Researcher: The target is a bacterial molybdopterin synthase sulfur carrier subunit: MISESPVVTVHIPPPLRPYVDGHEEVTASGDTVGEVLVAVGHEYPAFCRKVLQADGSLLAGFAIYLGPTSVRRLEGLATPVEMEELVSIVPTGEAD

The starting binder is a nanobody: EVQLVESGGGLVQAGGSLRLSCVASGIDFPSALLAWYRQPPGNERDWVATIFATIGAYADSVKGRFTVSRDNAKNTLYLQMNSLEPEDTATYYCWDSDNKIWGQGTLVTVSS

Here is the predicted structure of the unmutated complex.
Amino acid sequence: MISESPVVTVHIPPPLRPYVDGHEEVTASGDTVGEVLVAVGHEYPAFCRKVLQADGSLLAGFAIYLGPTSVRRLEGLATPVEMEELVSIVPTGEAD
Amino acid sequence: EVQLVESGGGLVQAGGSLRLSCVASGIDFPSALLAWYRQPPGNERDWVATIFATIGAYADSVKGRFTVSRDNAKNTLYLQMNSLEPEDTATYYCWDSDNKIWGQGTLVTVSS
């Protein structure tokens, strides 16, 4: 296996699409959920601030899923990602 | 008002290491989205790494060899470069994504 950081798909919910040029999905690479989000922020700086706080924690009002599972039930933003997984950002009234 | 000043560049043998620094002023450093780019001679600037809070993301060409970090008490962004190759020869710039400001650059030359 030739291994660089996994490339994953990030699903962008409608409220965040203005910050990523209207895209419904973007691709990014990284070893963890947090790295993937920062990689998206490299292309779209405003996105990063709408999802992450300055201390590195997730902004309230959004949940992050790796496939069907909320990362809050895993290792949070340190959760490892694997190739071709789907990272979904989901707006909530109460972030999980 | 916003200033970014890089330092730490120099001549190093292949396989060697360098640590670059970028001292920032005029920004809210802990909340900044900061990056390193490099411009090889005669080429365009290429992305190297981006950091937000404590989380770094890297270009594939440097992953595993370079580490981006920050010291909020010193308003300083770092790039630790290990296992340097001649292809890493470039002028390295820090970049503030919010203000769209470049530093002046610091030259890294990696000799065979």
């Amino acid at each position: 296996m030739i291994s660089e950081s996994p490339v994953v798909t990030v699903h962008i919910p409608p409220p965040l699409r203005p910050y990523v040029d209207g895209h419904e999905e973007v691709t990014a690479s990284g070893d963890t959920v947090g790295e993937v989000l920062v990689a998206v922020g490299h292309e779209y700086p405003a996105f990063c601030r709408k999802v992450l706080q300055a201390d590195g924690s997730l902004l309230a009002g959004f949940a992050i899923y790796l496939g069907p599972t909320s990362v809050r039930r895993l290792e949070g933003l340190a959760t490892p990602v694997e190739m071709e997984e789907l990272v979904s950002i989901v707006p909530t009234g109460e972030a999980d | 008002e916003v200033q970014l000043v890089e330092s730490g560049g120099g001549l190093v043998q292949a396989g060697g290491s360098l640590r670059l620094s970028c001292v920032a002023s005029g920004i809210d450093f802990p909340s900044a989205l900061l990056a390193w780019y490099r411009q090889p001679p005669g080429n365009e600037r290429d992305w190297v790494a981006t950091i937000f809070a404590t989380i770094g993301a890297y270009a594939d060409s440097v992953k595993g060899r370079f580490t981006v970090s920050r010291d909020n008490a010193k308003n300083t962004l770092y790039l630790q470069m290990n296992s340097l190759e001649p292809e890493d020869t470039a002028t390295y710039y820090c970049w503030d994504s919010d203000n769209k400001i470049w530093g002046q650059g610091t030259l890294v030359t990696v000799s065979s």

How does it sit on the target?

Modeller: All structures and binding effects here are computed, not measured. Numbering runs sequentially along each chain, without an antibody scheme.

The binder's CDR2 loop covers helical surface and an adjoining loop. Its Phe52 rests against target Cys48, Arg49, Leu52 and Gln53, while its Thr50, Ile55 and Ala57 gather around target Val38. Thr50 also hydrogen-bonds to target His42. Binder Leu33 in CDR1 and Ser97 in CDR3 meet target Pro45, and binder Ser31 and Asp98 make polar contacts with target Arg49.

Researcher: What happens with F52L, I55F and G56F in CDR2?

Modeller: Predicted affinity decreases, so the starting design stays. Leucine at binder position 52 keeps only target Leu52, giving up Cys48, Arg49 and Gln53. Binder Phe55 reaches further, to target Gly56 and Leu77, while Phe56 only grazes target Glu35. The hydrogen bond to target His42 and a salt bridge from binder Lys63 to Glu35 also disappear. These losses may outweigh the added packing.

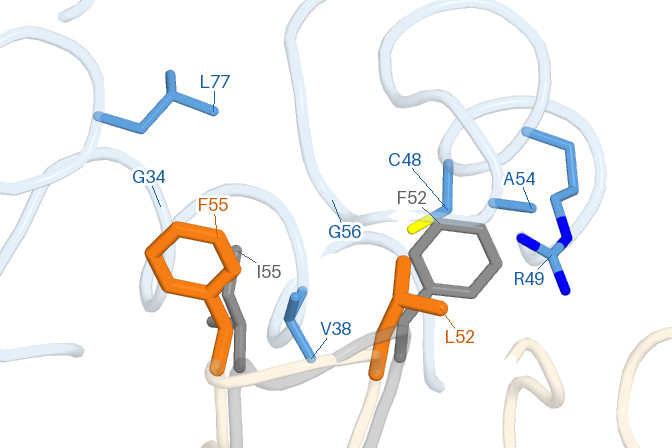
I55F and F52L are shown near target Val38, Cys48, Arg49 and Leu77, with old side chains gray, new ones orange and target residues blue. Each close-up shows one of several predicted models, with close polar atoms joined by dashes; a bond that most other predictions lack is treated as absent in the text.

Researcher: And L33G in CDR1?

Modeller: It is predicted to be harmful. Without a side chain, this position no longer touches target Pro45, and binder Thr50 loses its hydrogen bond to target His42. Leucine probably supplies useful nonpolar cover for the proline ring.

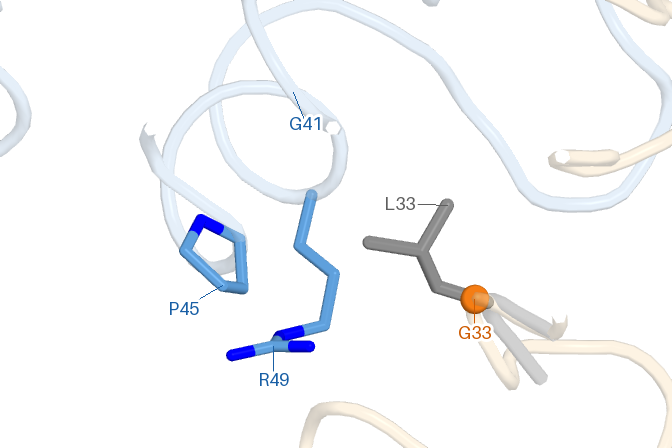
L33G is shown beside target Gly41, Pro45 and Arg49.

Researcher: What about P30L, A53G and I55S?

Modeller: The combination is predicted to destabilize the complex greatly, leaving no reliable pose. Binder Pro30 had hardly any contact, but Ala53 lay against target Ala54, and Ile55 against target Gly34 and Val38. Stripping nonpolar surface from CDR2 is a plausible cause, though the mutations cannot be separated.

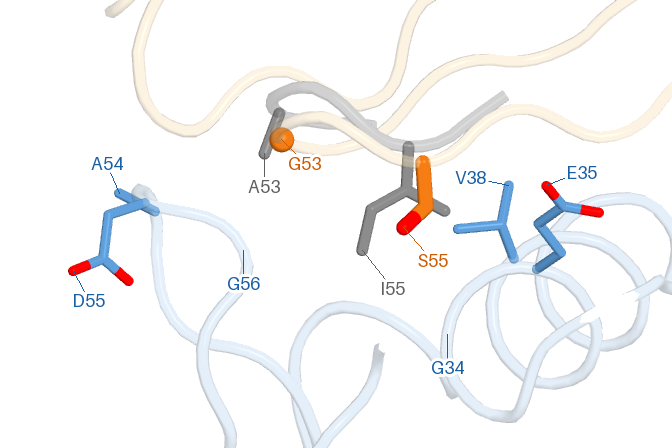
I55S and A53G appear with target Gly34, Val38 and Ala54.

Researcher: How does S31G fare?

Modeller: It is predicted to be harmless but brings no gain, so serine stays. Both residues make a backbone hydrogen bond with target Arg49, which suggests the serine side chain contributes little.

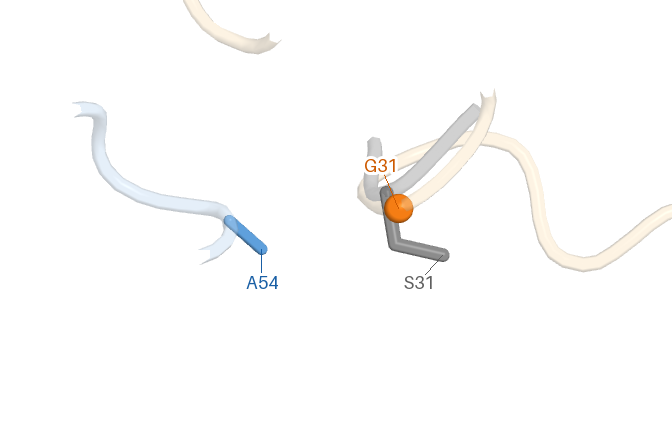
S31G is shown near target Ala54.

Researcher: What do A32S and A57P do?

Modeller: Predicted affinity increases, making this the best design so far. Binder Pro57 adds target Glu35 to alanine's contacts with Val38 and Ala39, while Ser32 has no lasting contact. Binder Leu33 shifts from target Pro45 to Cys48, binder Thr50 replaces Trp47 against target His42, and binder Lys63 loses its salt bridge. Fuller coverage of the helix may help, but neither mutation is isolated.

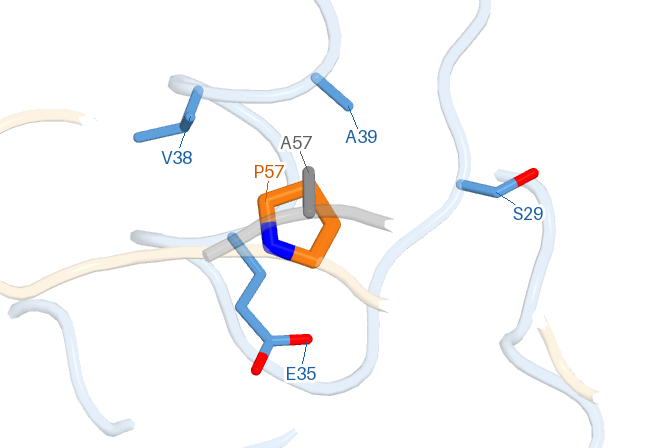
A57P is shown with target Glu35, Val38 and Ala39.

Researcher: And P57W on that design?

Modeller: It is predicted to stabilize the complex and is carried forward. Tryptophan keeps proline's contacts, reaches target His42 and hydrogen-bonds to the backbone of target Ser29. Its broad ring and NH donor probably explain the gain. Nearby, binder Thr50 meets target Val38, and binder Ala53 moves from target Asp55 to Ala54.

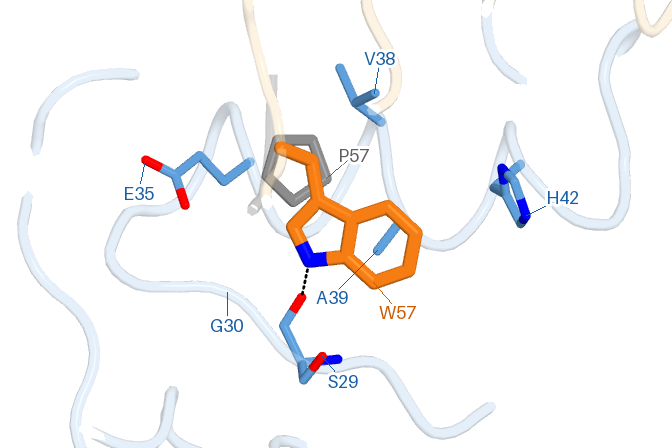
P57W appears with target Ser29, Glu35, Val38, Ala39 and His42.

Researcher: What about S31N, S32A and W57P?

Modeller: This variant is predicted to be harmful and is dropped. Binder Asn31 keeps the backbone bond with target Arg49, and position 32 remains out of contact. Pro57 gives up target Ser29 and His42, the likeliest cause given the preceding comparison of proline and tryptophan.

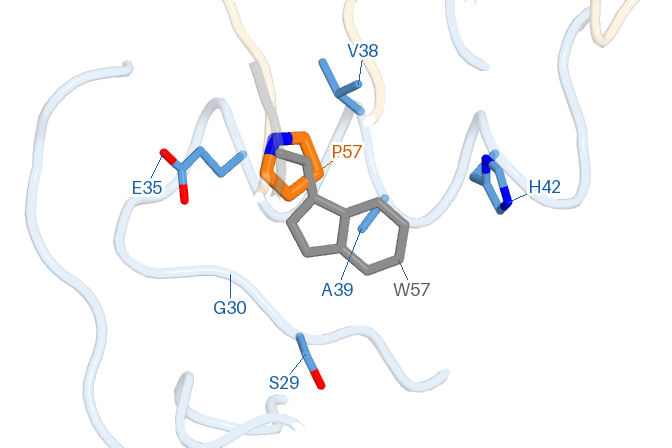
W57P is shown near target Ser29, Val38 and His42.

Researcher: What does D98K do in CDR3?

Modeller: Predicted affinity decreases sharply, and the binder cannot be placed with confidence. Its Asp98 formed a salt bridge with target Arg49. Lysine would bring a positive charge toward that arginine, so repulsion is a reasonable explanation.

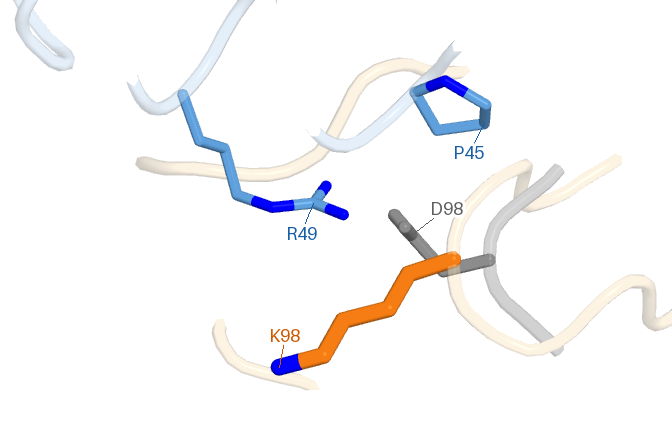
D98K is shown with target Pro45 and Arg49.

Researcher: And S31Y, W57I and D98I together?

Modeller: They are predicted to be helpful, giving a new best design so far. Binder Tyr31 trades the backbone bond with target Arg49 for packing against Gln53 and Ala54. Binder Ile98 trades the salt bridge for contact with target Pro45, where binder Leu33 also returns. Binder Ile57 retains target Glu35, Val38 and Ala39 but loses Ser29 and His42.

New nonpolar packing seems to compensate for the lost polar bonds, though no single mutation can take credit. The salt bridge is dispensable here, suggesting that lysine's trouble was its charge.

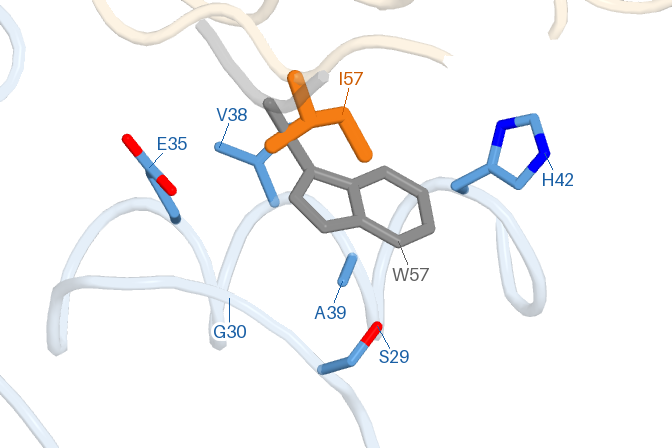
W57I appears with target Ser29, Glu35, Val38, Ala39 and His42.

Researcher: How about S97Q?

Modeller: Predicted affinity is essentially unchanged, and serine stays. Glutamine keeps the contact with target Pro45 and adds a hydrogen bond to the backbone of target His42. The cost of desolvating and ordering a flexible side chain may cancel that benefit.

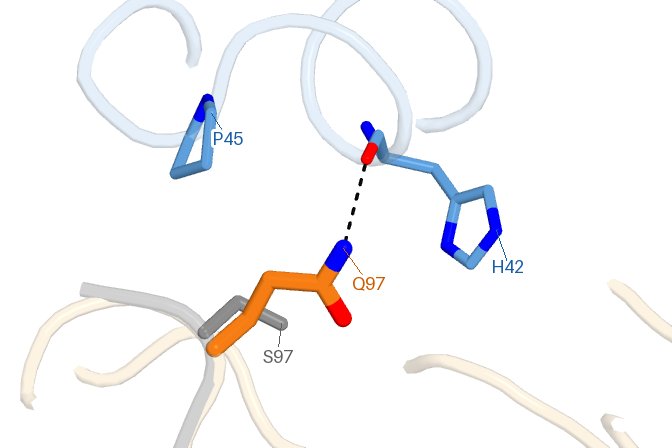
S97Q is shown beside target His42 and Pro45.

Researcher: What happens with A53H and I57N?

Modeller: The pair is predicted to be very harmful, and no dependable pose emerges. Asparagine would put a polar amide where isoleucine covered target Val38 and Ala39. Binder Ala53 only skimmed the target loop from Gln53 to Gly56, which histidine might crowd. Either could be responsible.

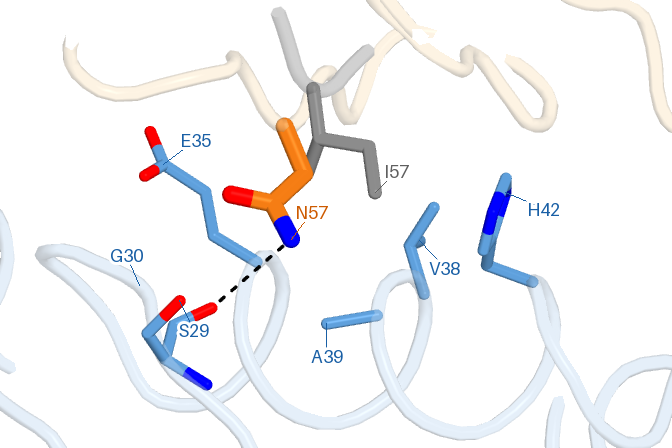
I57N is shown with target Glu35, Val38 and Ala39.

Researcher: And T54N with G56M?

Modeller: They are predicted to destabilize the complex severely. Before and after, binder position 54 only brushes target Asp55 and Gly56, and binder position 56 brushes target Glu35. Binder Asp60 comes near the like-charged target Glu4, but it did so in the starting design too. The contacts do not explain so large a loss.

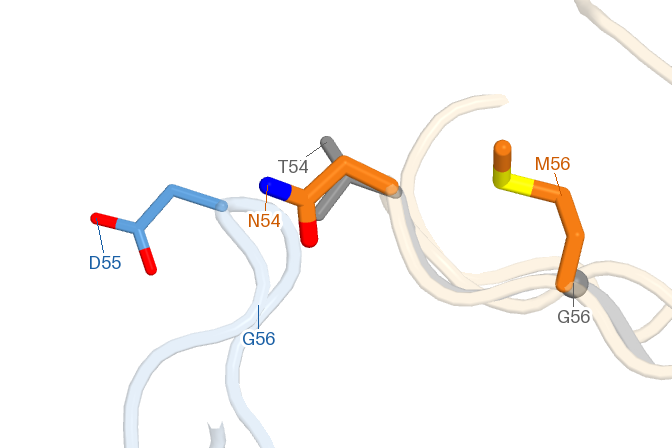
T54N and G56M appear near target Asp55 and Gly56.

Researcher: What does F52D do alone?

Modeller: Predicted affinity decreases steeply, with no trustworthy pose. In the best design so far, binder Phe52 nestles among target Val38, Cys48, Arg49 and Leu52. Aspartate removes the ring and would bring charge into a largely nonpolar patch, a cost the nearby arginine apparently cannot repay.

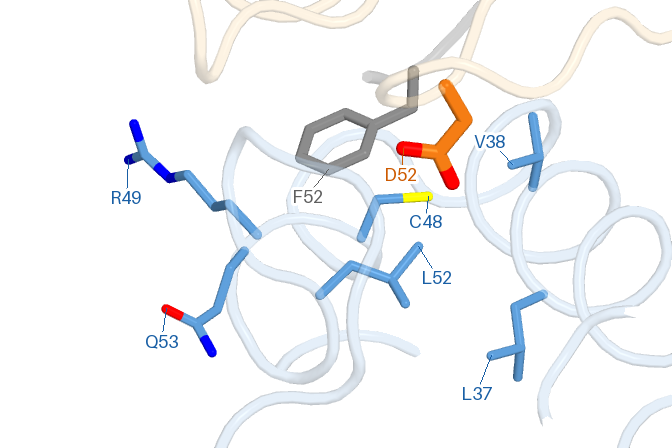
F52D is laid onto the earlier design's pose, among target Val38, Cys48, Arg49 and Leu52.

Researcher: What about Y31S, S97D and I98D?

Modeller: This variant is predicted to be strongly harmful. The backbone bond and salt bridge with target Arg49 return, but the tyrosine's packing goes, and binder positions 33 and 98 leave target Pro45. Binder Asp97 still lies against that proline. Two adjacent carboxylates probably suit this nonpolar spot poorly, though the lost packing could also matter.

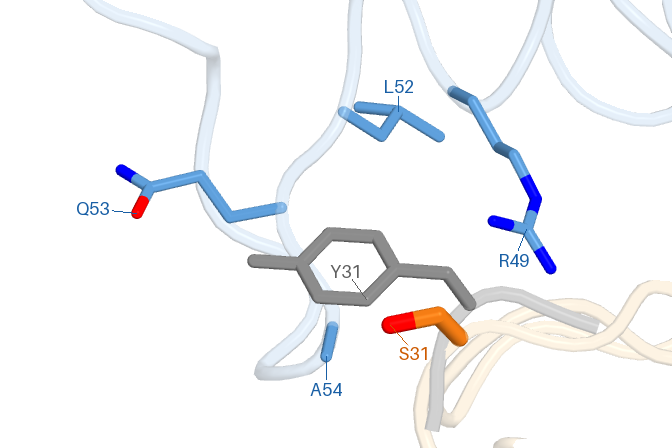
Y31S is shown with target Arg49, Gln53 and Ala54.

Researcher: How do I57K and S97Y fare?

Modeller: Predicted affinity decreases, so neither is kept. Binder Tyr97 touches target His42 as well as Pro45. Binder Lys57 stays against target Glu35 and Ala39 without forming a salt bridge. Both it and binder Phe52 lose target Val38, which may cost more than binder Thr50 recovers by moving against that valine.

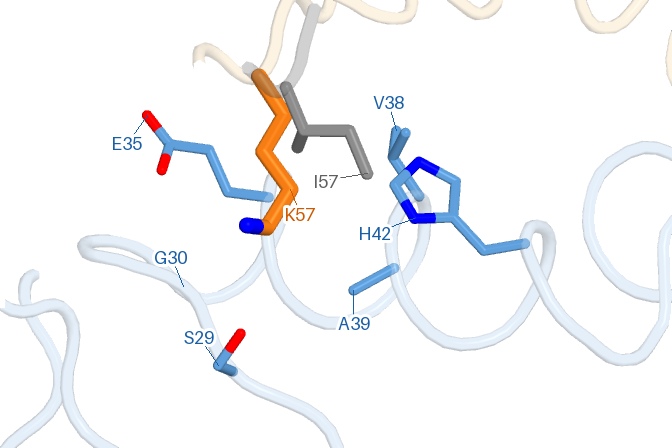
I57K appears beside target Glu35, Val38 and Ala39.

Researcher: And Y31W, T50S and F52V?

Modeller: They are predicted to destabilize the complex greatly, leaving the pose uncertain. All three alter binder residues that touched the target: Tyr31 at Gln53 and Ala54, Thr50 at His42, and Phe52 around Cys48. Valine may be too small to replace the phenyl ring, but its effect is not isolated.

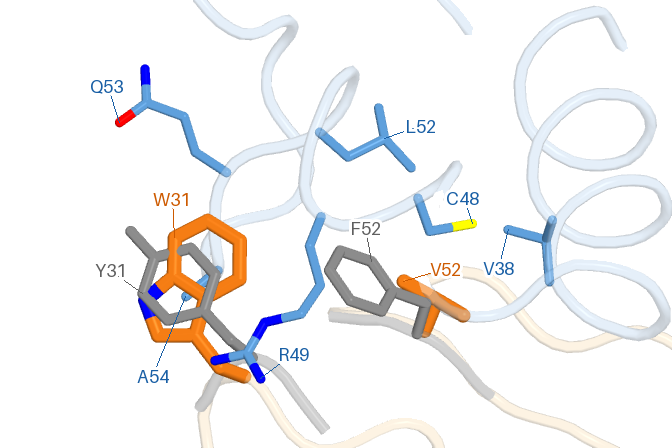
Y31W and F52V are shown with target Val38, Cys48, Gln53 and Ala54.

Researcher: What happens with F52M, I55Y and I57V?

Modeller: The set is predicted to be very harmful, with no convincing placement of the binder. All three original side chains met target Val38. Their replacements remain largely hydrophobic, so shape and size probably matter here too.

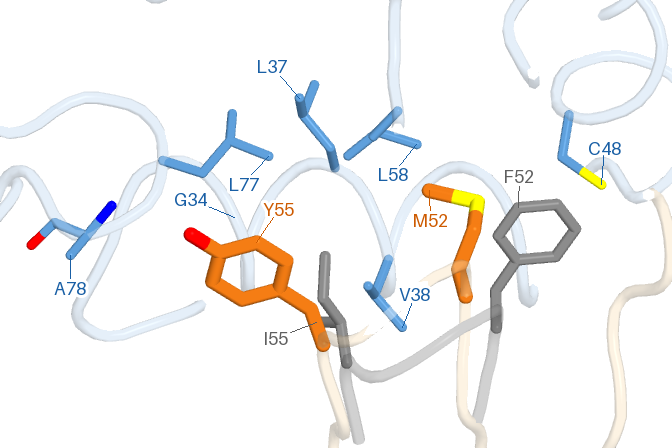
F52M and I55Y appear with target Gly34, Val38, Cys48 and Leu77.

Researcher: Which design is best overall?

Modeller: It carries S31Y, A32S, A57I and D98I relative to the start: EVQLVESGGGLVQAGGSLRLSCVASGIDFPYSLLAWYRQPPGNERDWVATIFATIGIYADSVKGRFTVSRDNAKNTLYLQMNSLEPEDTATYYCWDSINKIWGQGTLVTVSS

Its predicted binding is far better than the starting design's, and its interface is modelled with confidence.

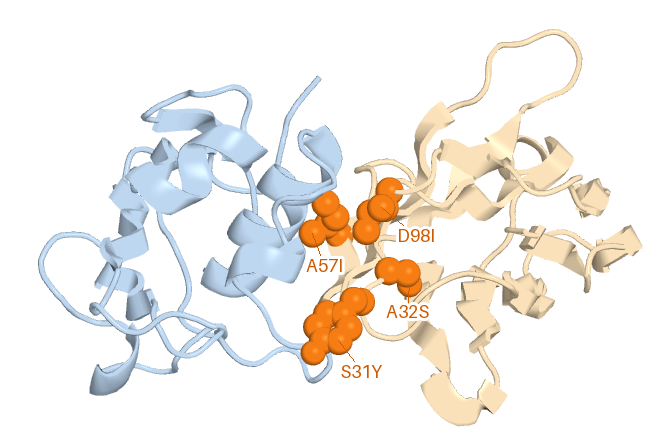
The whole final complex is shown with the target pale blue, the binder pale orange and side chains that differ from the start as orange spheres.

Researcher: What does this target want from a binder?

Modeller: The predictions favor well-fitted nonpolar packing. At the centre, binder Phe52 fills the patch formed by target Val38, Cys48, Arg49 and Leu52, while binder Ile55 and Ile57 cover the helix around Val38. Tryptophan also suits position 57. On the flanks, they favor binder Leu33 and Ile98 against target Pro45, and binder Tyr31 against target Gln53 and Ala54, although Tyr31, Ile57 and Ile98 are supported as a group. Binder Thr50 supplies a hydrogen bond to target His42, and binder position 97 accepts neutral serine or glutamine.

They disfavor aspartate at binder position 52, glycine at 33 and lysine at 98. With less certainty, because the mutations came in combinations, they also argue against other replacements of Phe52, asparagine or lysine at 57, paired acids at 97 and 98, and changes from 53 to 56. An extra hydrogen bond or salt bridge does not by itself ensure higher predicted affinity.